The target is an inhibitor I9 domain-containing protein from Agaricineae, possibly one domain of a longer chain. The binder is a nanobody. Both structures and outcomes here are computed, not measured, so nothing below shows that any design really binds.

Target: MSGSTYFVRRLSTRLTSPEYIVVFKSTATKEQIDNYANEVNNNGGKVTHRYDAILDGFAAVIPDHFLNSLQASDIIDYIEPDGIVTTQ
Starting nanobody: EVQLVESGGGLVQPGGSLRLSCAASGRTSSILFVGWFRQAPGQEREFVALIFLRSGYTDYSDSAKGRFTISRDNAKNTVYLQMNSLKPEDTGVYFCAANRRGSPDLDYWGQGTQVTVSS

Residues are numbered by simple position along each chain shown. The target's site combines strand residues (I21, V23, H49, Y51, D77, Y78, E80, P81) with loop residues (A53, I54, L55, D82, G83, I84). It is greasy in places and acidic in others. Each step edits the incumbent, the best design so far, which at first is the starting nanobody.

### Step 1: Y57R

Y57 lies in the binder's CDR2, where it hydrogen-bonds to the target's D77 and packs against Y78. Can a positive charge do better beside that acid? The edit is predicted to weaken binding, so the incumbent stays. R57 has no reliable modelled placement. Arginine suits an acid but is probably a poorer partner than tyrosine for the aromatic Y78.

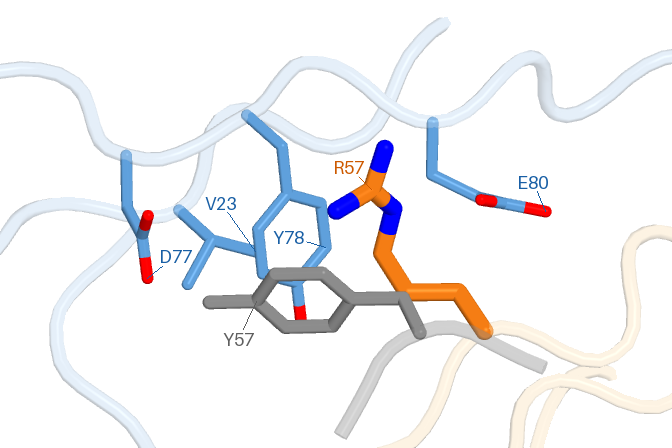
Y57R near the target's V23, D77, Y78 and E80, with the old side chain gray, the new one orange and the target's residues blue. These views use one predicted model apiece and draw its polar contacts as dashes; the discussion ignores those that don't recur across predictions.

### Step 2: S103T

In CDR3, S103 makes only slight contact with the target's H49 and Y51. Does one extra methyl group matter? The edit is predicted to be harmless, with no real change, and the incumbent stays. T103's backbone now hydrogen-bonds to H49, while the binder's D105 and D52 sit close together with like charges. The gain and the strain may roughly cancel.

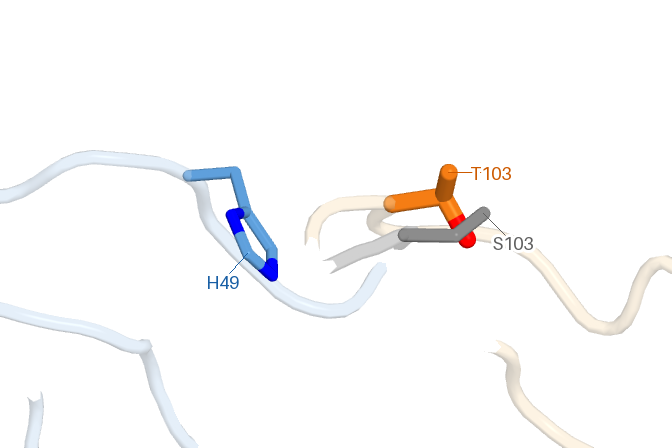
S103T beside the target's H49.

### Step 3: F33H

F33, in CDR1, packs against the target's Y51, I54 and L55. Would a smaller, more polar ring serve here? F33H comes out behind in the prediction, and the incumbent is kept. No dependable pose emerges for H33. Histidine is likely too polar for a spot lined by I54 and L55.

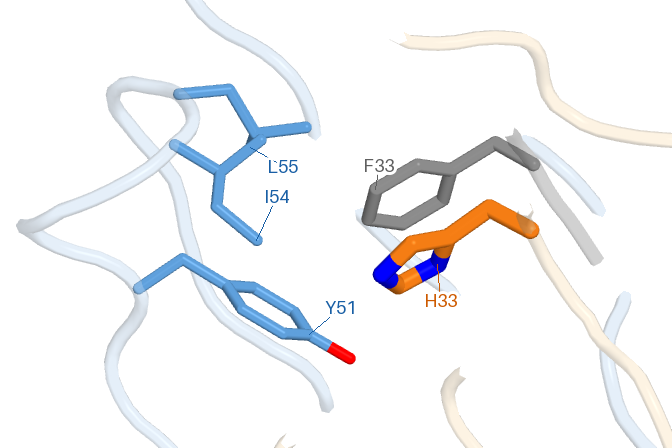
F33H near the target's Y51, I54 and L55.

### Step 4: I31L with R54S

I31, in CDR1, has no steady contact with the target, and R54, in CDR2, only brushes E80. Can edits to two such lightly engaged residues change anything? Together they are predicted to be helpful, and the pair becomes the incumbent. Yet L31 still lacks a steady contact and S54 still only grazes E80. The contacts don't explain the gain, and neither edit can be credited alone.

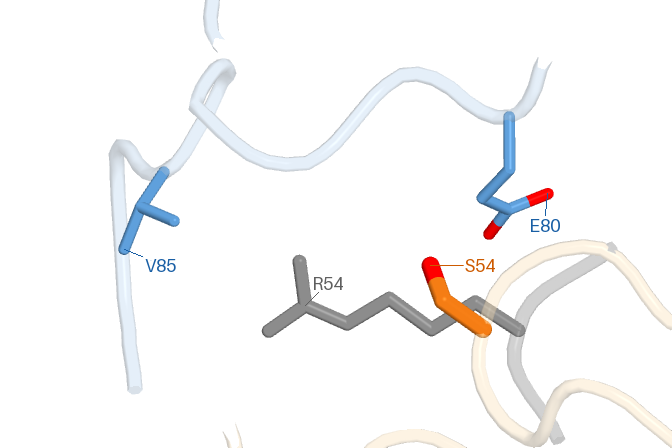
R54S near the target's E80 and V85.

### Step 5: Y57R with N99Q

In the new incumbent, Y57 packs against the target's V23, D77 and Y78 and hydrogen-bonds to D77. N99, in CDR3, lightly touches Y51. Does arginine fare better at 57 with a longer amide at 99? The pair is predicted to be harmful and is dropped. Neither new side chain is placed with confidence. Losing tyrosine's aromatic packing is a plausible cause, though the pair doesn't separate the two edits.

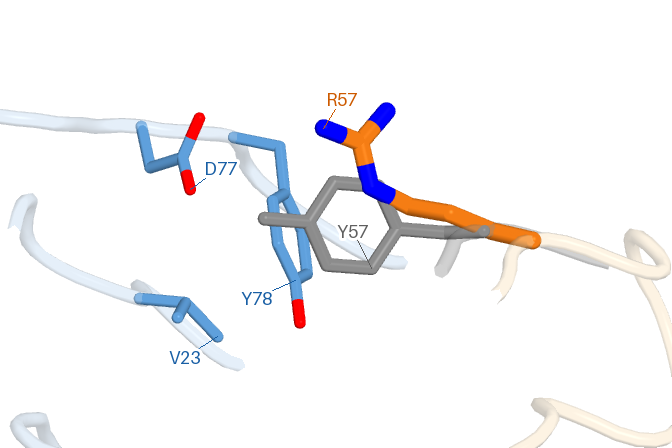
Y57R near the target's V23, D77 and Y78.

### Step 6: S54R with Y57R

S54 barely meets the target's E80, while Y57 holds V23, D77 and Y78. Could two arginines exploit the acidic side of the site? The prediction puts the pair behind, so the incumbent stands. The new contacts look attractive: R54 packs on G83 and hydrogen-bonds to its backbone, and R57 forms a salt bridge with E80 and packs on E80 and Y78. F52 gains Y78 and D59 hydrogen-bonds to it, but F52 loses V23 and S55 loses its hydrogen bond to Y78. The added charge probably doesn't repay the lost greasy contact.

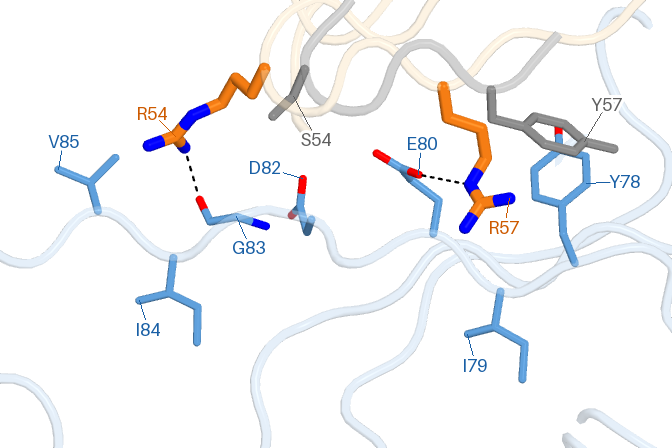
S54R and Y57R near the target's Y78, I79, E80, D82, G83, I84 and V85.

### Step 7: P104E with D105I

P104 packs against the target's H49, and its CDR3 neighbor D105 just reaches I54. What if the acid moves one place along and a greasy residue follows it? The pair is predicted to weaken binding and isn't carried forward. E104 keeps H49 and adds a hydrogen bond to R50's backbone, I105 still only skims I54, and G102's backbone gains a bond to H49. In exchange, F33 loses Y51 and S103's backbone loses H49. Those losses may outweigh the gains, but the edits aren't separated.

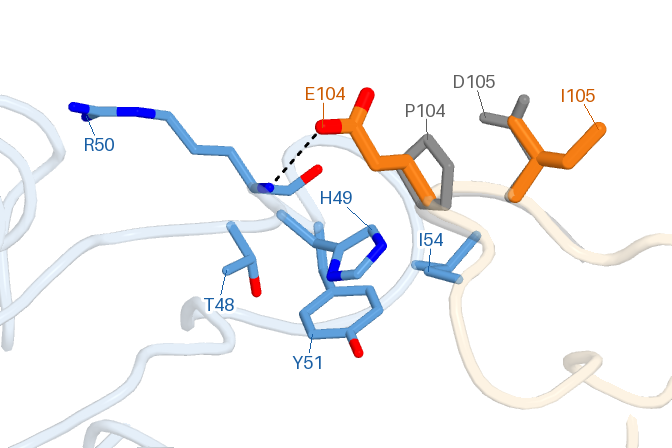
P104E and D105I near the target's T48, H49, R50, Y51 and I54.

### Step 8: F52L

F52, in CDR2, packs against the target's I21, V23 and E80. Is any greasy side chain enough? Apparently not: F52L is predicted to be strongly harmful, and the incumbent stays. The model finds no convincing position for L52. Leucine is greasy but smaller and not aromatic, so it probably fills this spot less well.

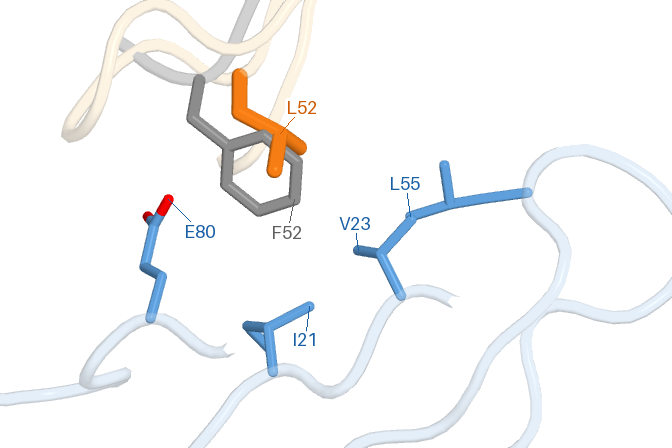
F52L near the target's I21, V23, L55 and E80.

### Step 9: N99Q

N99 has only light contact with the target's Y51. Does the longer amide help when it is the only edit? It comes out far behind in the prediction, leaving the incumbent in place. Q99 has no trustworthy pose, and the weak starting contact doesn't explain so large a drop.

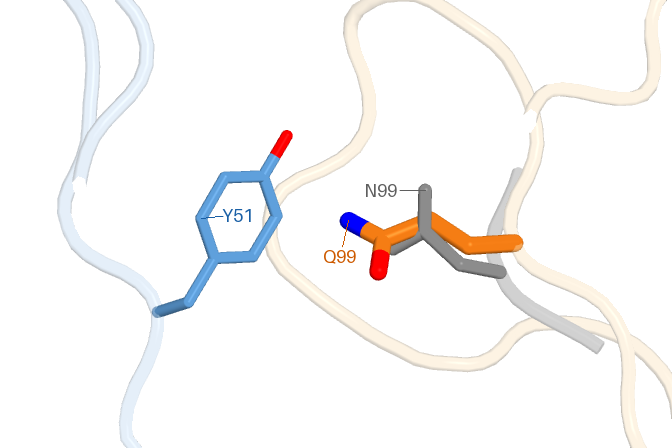
N99Q beside the target's Y51.

### Step 10: S55G with N99Q

S55, in CDR2, hydrogen-bonds to the target's Y78 and E80 and packs on Y78, while N99 skims Y51. Can the site accept the loss of a side chain at 55 alongside the longer amide at 99? This pair is predicted to strengthen binding by a large margin and becomes the incumbent. G55's backbone hydrogen-bonds to E80, and Q99 packs on Y51. L32 also gains Y51, F47 gains I54 and F52 gains L55, although F33 loses Y51 and I54 and R101 loses a hydrogen bond to D82's backbone. Q99's extra length may help it reach Y51, but N99Q failed alone and S55G is untested alone, so the credit belongs to the pair.

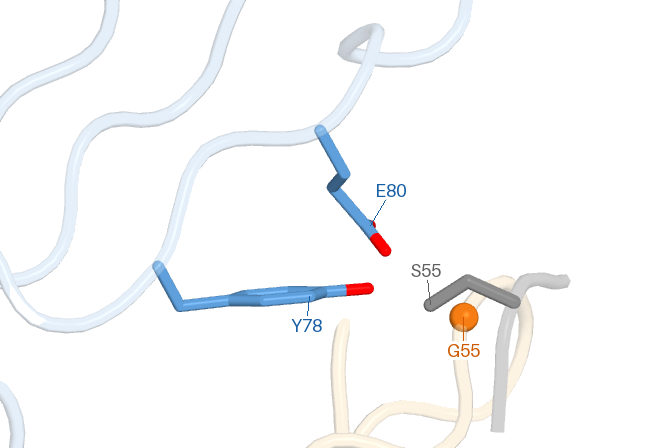
S55G near the target's Y78 and E80.

### Step 11: L32D with S103A

L32, in CDR1, now packs on the target's I21 and Y51, and S103's backbone hydrogen-bonds to H49. Can an acid and a plain methyl side chain replace them? The pair is predicted to be severely harmful, and the incumbent holds. Neither replacement settles into a credible pose. An acid is probably a poor match for greasy I21, but the share due to S103A is unknown.

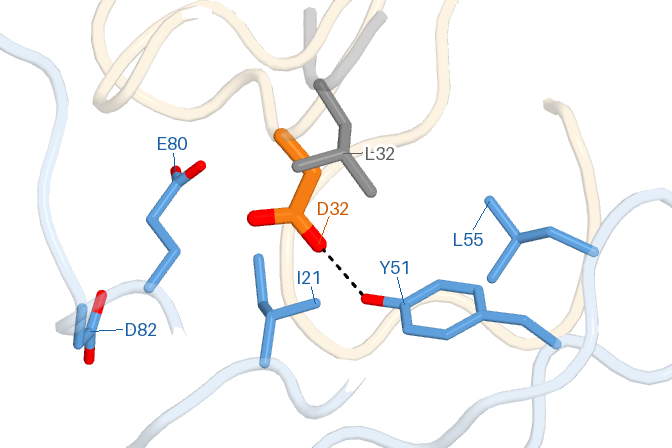
L32D near the target's I21, Y51, L55, E80 and D82.

### Step 12: G55Y with S103V

G55 and S103 both use their backbones, bonding to the target's E80 and H49 respectively. Would larger side chains add useful contact? The prediction places this pair far behind, and it is discarded. Y55 packs on E80 and P81 but loses the backbone bond, whereas V103 keeps its bond to H49. Bulk at 55 is a likely problem, though S103V can't be cleared.

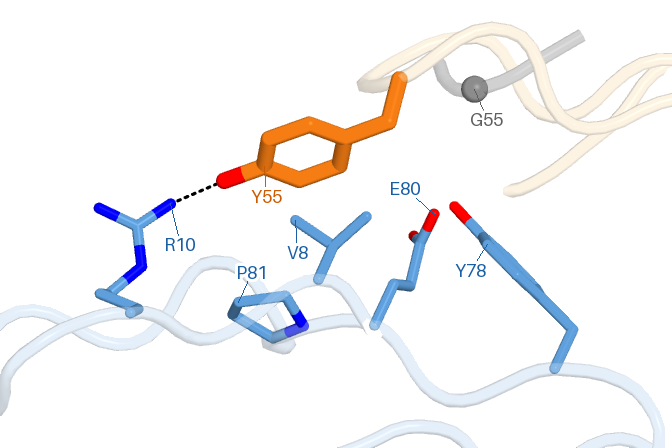
G55Y near the target's V8, R10, Y78, E80 and P81.

### Step 13: Y57R

Y57 still packs on the target's V23, D77 and Y78 and hydrogen-bonds to D77. Does the improved incumbent tolerate arginine here? Y57R is again predicted to weaken binding, so tyrosine stays. R57 packs on Y78 and E80, F33 regains I54 and D59 hydrogen-bonds to Y78. But F52 loses I21 and V23, and D59 sits near like-charged D77. Charge again seems a poor trade for aromatic, greasy contact.

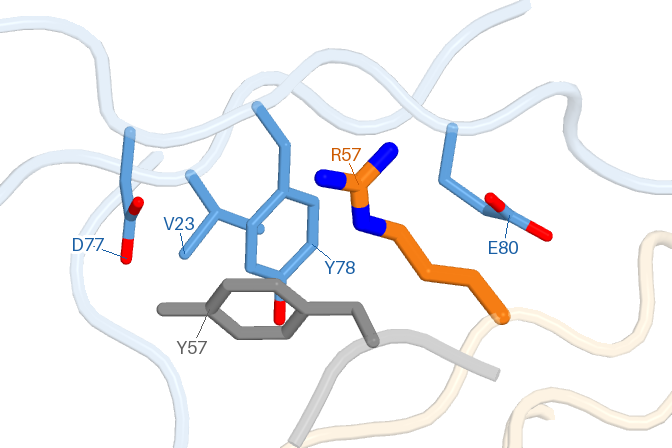
Y57R near the target's V23, D77, Y78 and E80.

### Step 14: S54R

S54 barely touches the target's E80. Is arginine useful here when Y57 is left alone? S54R comes out ahead in the prediction and becomes the incumbent, restoring the starting residue at 54. R54 now hydrogen-bonds to P81's backbone. Its longer, positively charged side chain likely suits this acidic edge better than short serine does.

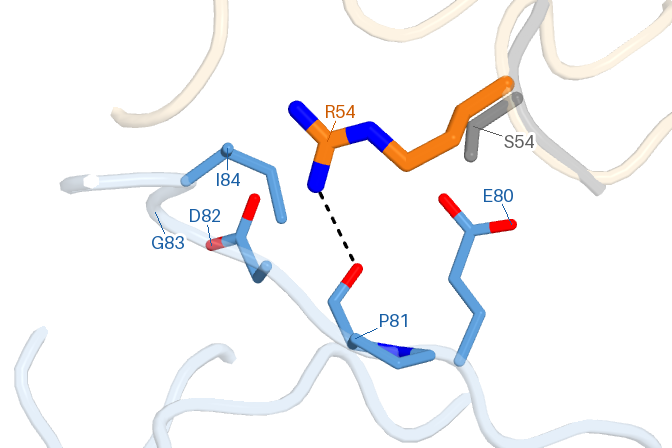
S54R near the target's E80, P81, D82, G83 and I84.

### Step 15: G55E with L106V

G55's backbone hydrogen-bonds to the target's E80, while L106, in CDR3, packs on I54. Can the site take an acid at 55 and a trimmed greasy residue at 106? The pair is predicted to be badly harmful, and the incumbent remains. Neither new residue has a dependable pose. E55 would bring a negative charge near E80, a likely source of repulsion, but L106V may contribute too.

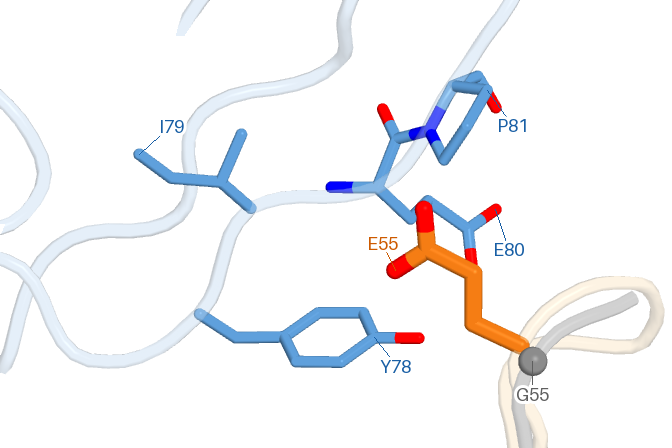
G55E, laid onto the earlier design's pose, near the target's Y78, I79, E80 and P81.

### Step 16: Y57R with G102R

Y57 holds the target's V23, D77 and Y78, and G102's backbone, in CDR3, hydrogen-bonds to H49 and Y51. Might two positive charges pay off now? The pair is predicted to weaken binding greatly and goes no further. R57 forms a salt bridge with D77 and packs on Y78, R102 forms salt bridges with E19 and D82, R54 packs on G83, and R101's backbone bonds to Y51. Gone are G102's backbone bonds, F47's contact with I54, F52's with I21 and R54's bond to P81. The new charge pairs probably don't cover those losses.

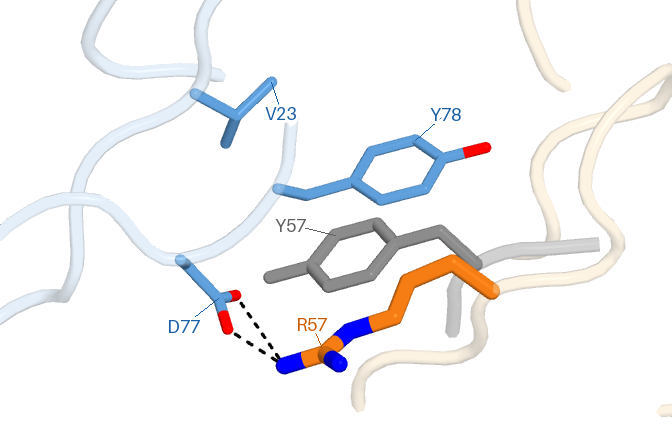
Y57R near the target's V23, D77 and Y78.

### Step 17: F52V with G102L

F52 packs on the target's I21, V23, L55, Y78 and E80, and G102's backbone bonds to H49 and Y51. Can smaller valine hold the first position while leucine takes the second? This pair falls far behind in the prediction, and the incumbent stays. Neither side chain is placed reliably. Valine is smaller and lacks an aromatic ring, a likely handicap, but G102L can't be ruled out as a cause.

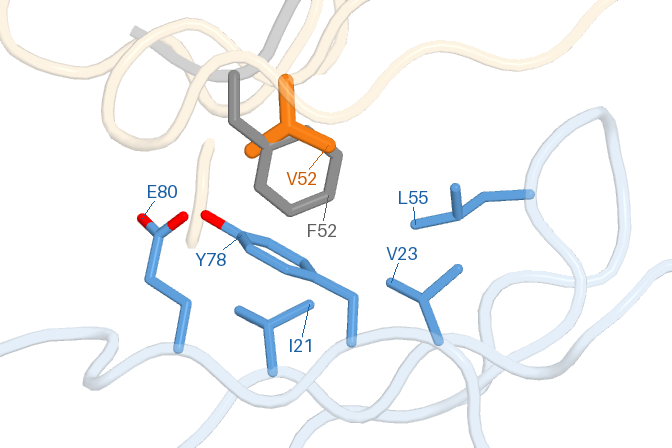
F52V near the target's I21, V23, L55, Y78 and E80.

### Step 18: L32F

L32 packs on the target's I21 and Y51. Would an aromatic ring improve on leucine? L32F is predicted to be strongly harmful and isn't kept. F32 has no confident placement; the larger ring may simply not fit where leucine does.

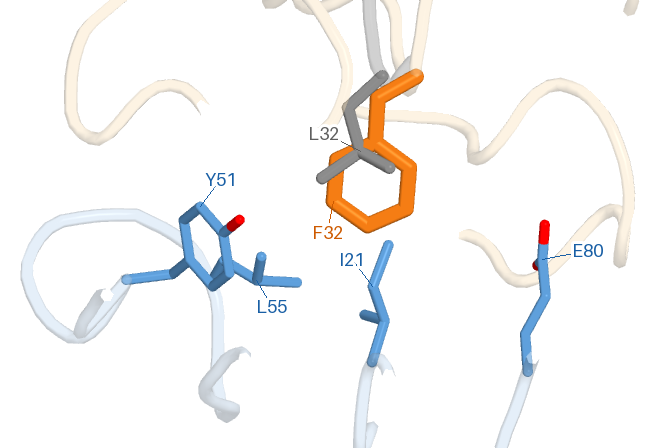
L32F near the target's I21, Y51, L55 and E80.

### What this target wants

The overall best is the incumbent from step 14. It differs from the start by I31L, S55G and N99Q, and is predicted to bind far more strongly.

Final design: EVQLVESGGGLVQPGGSLRLSCAASGRTSSLLFVGWFRQAPGQEREFVALIFLRGGYTDYSDSAKGRFTISRDNAKNTVYLQMNSLKPEDTGVYFCAAQRRGSPDLDYWGQGTQVTVSS

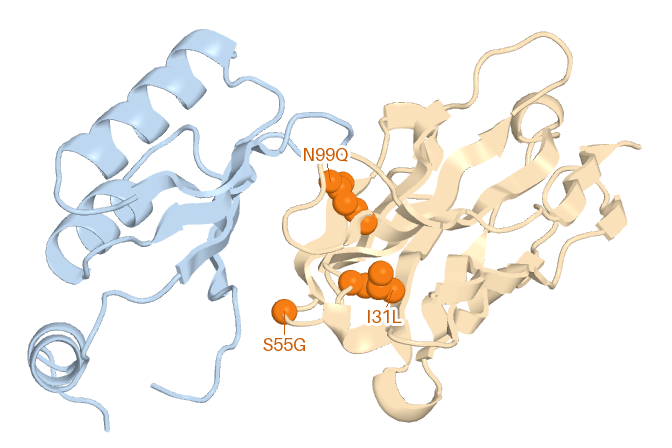
The whole final complex, with the target pale blue, the binder pale orange and the side chains that differ from the start shown as orange spheres.

The predictions favor a greasy, aromatic core. On the binder, F52 covers I21, V23 and L55; leucine failed there alone, and valine failed in a pair. F33 should stay aromatic rather than become histidine. Position 32 favors leucine over phenylalanine, and probably over aspartate.

Y57 is the clearest lesson: arginine falls behind every time, even when it forms a salt bridge with D77 or E80. Positive charge looks more useful at the edge, where R54 reaches P81's backbone and R101 pairs with D82.

Position 55 seems to want glycine, with its backbone free to meet E80, though tyrosine and glutamate were tried only in pairs. G102 also bonds through its backbone, so side chains there are a risk, again judged only from pairs. Q99 is favored only together with G55. At 103, threonine is neutral, while alanine and valine remain unresolved.

Above all, avoid trading greasy contact for charge, and don't assume that an edit which helps in one design will help in another.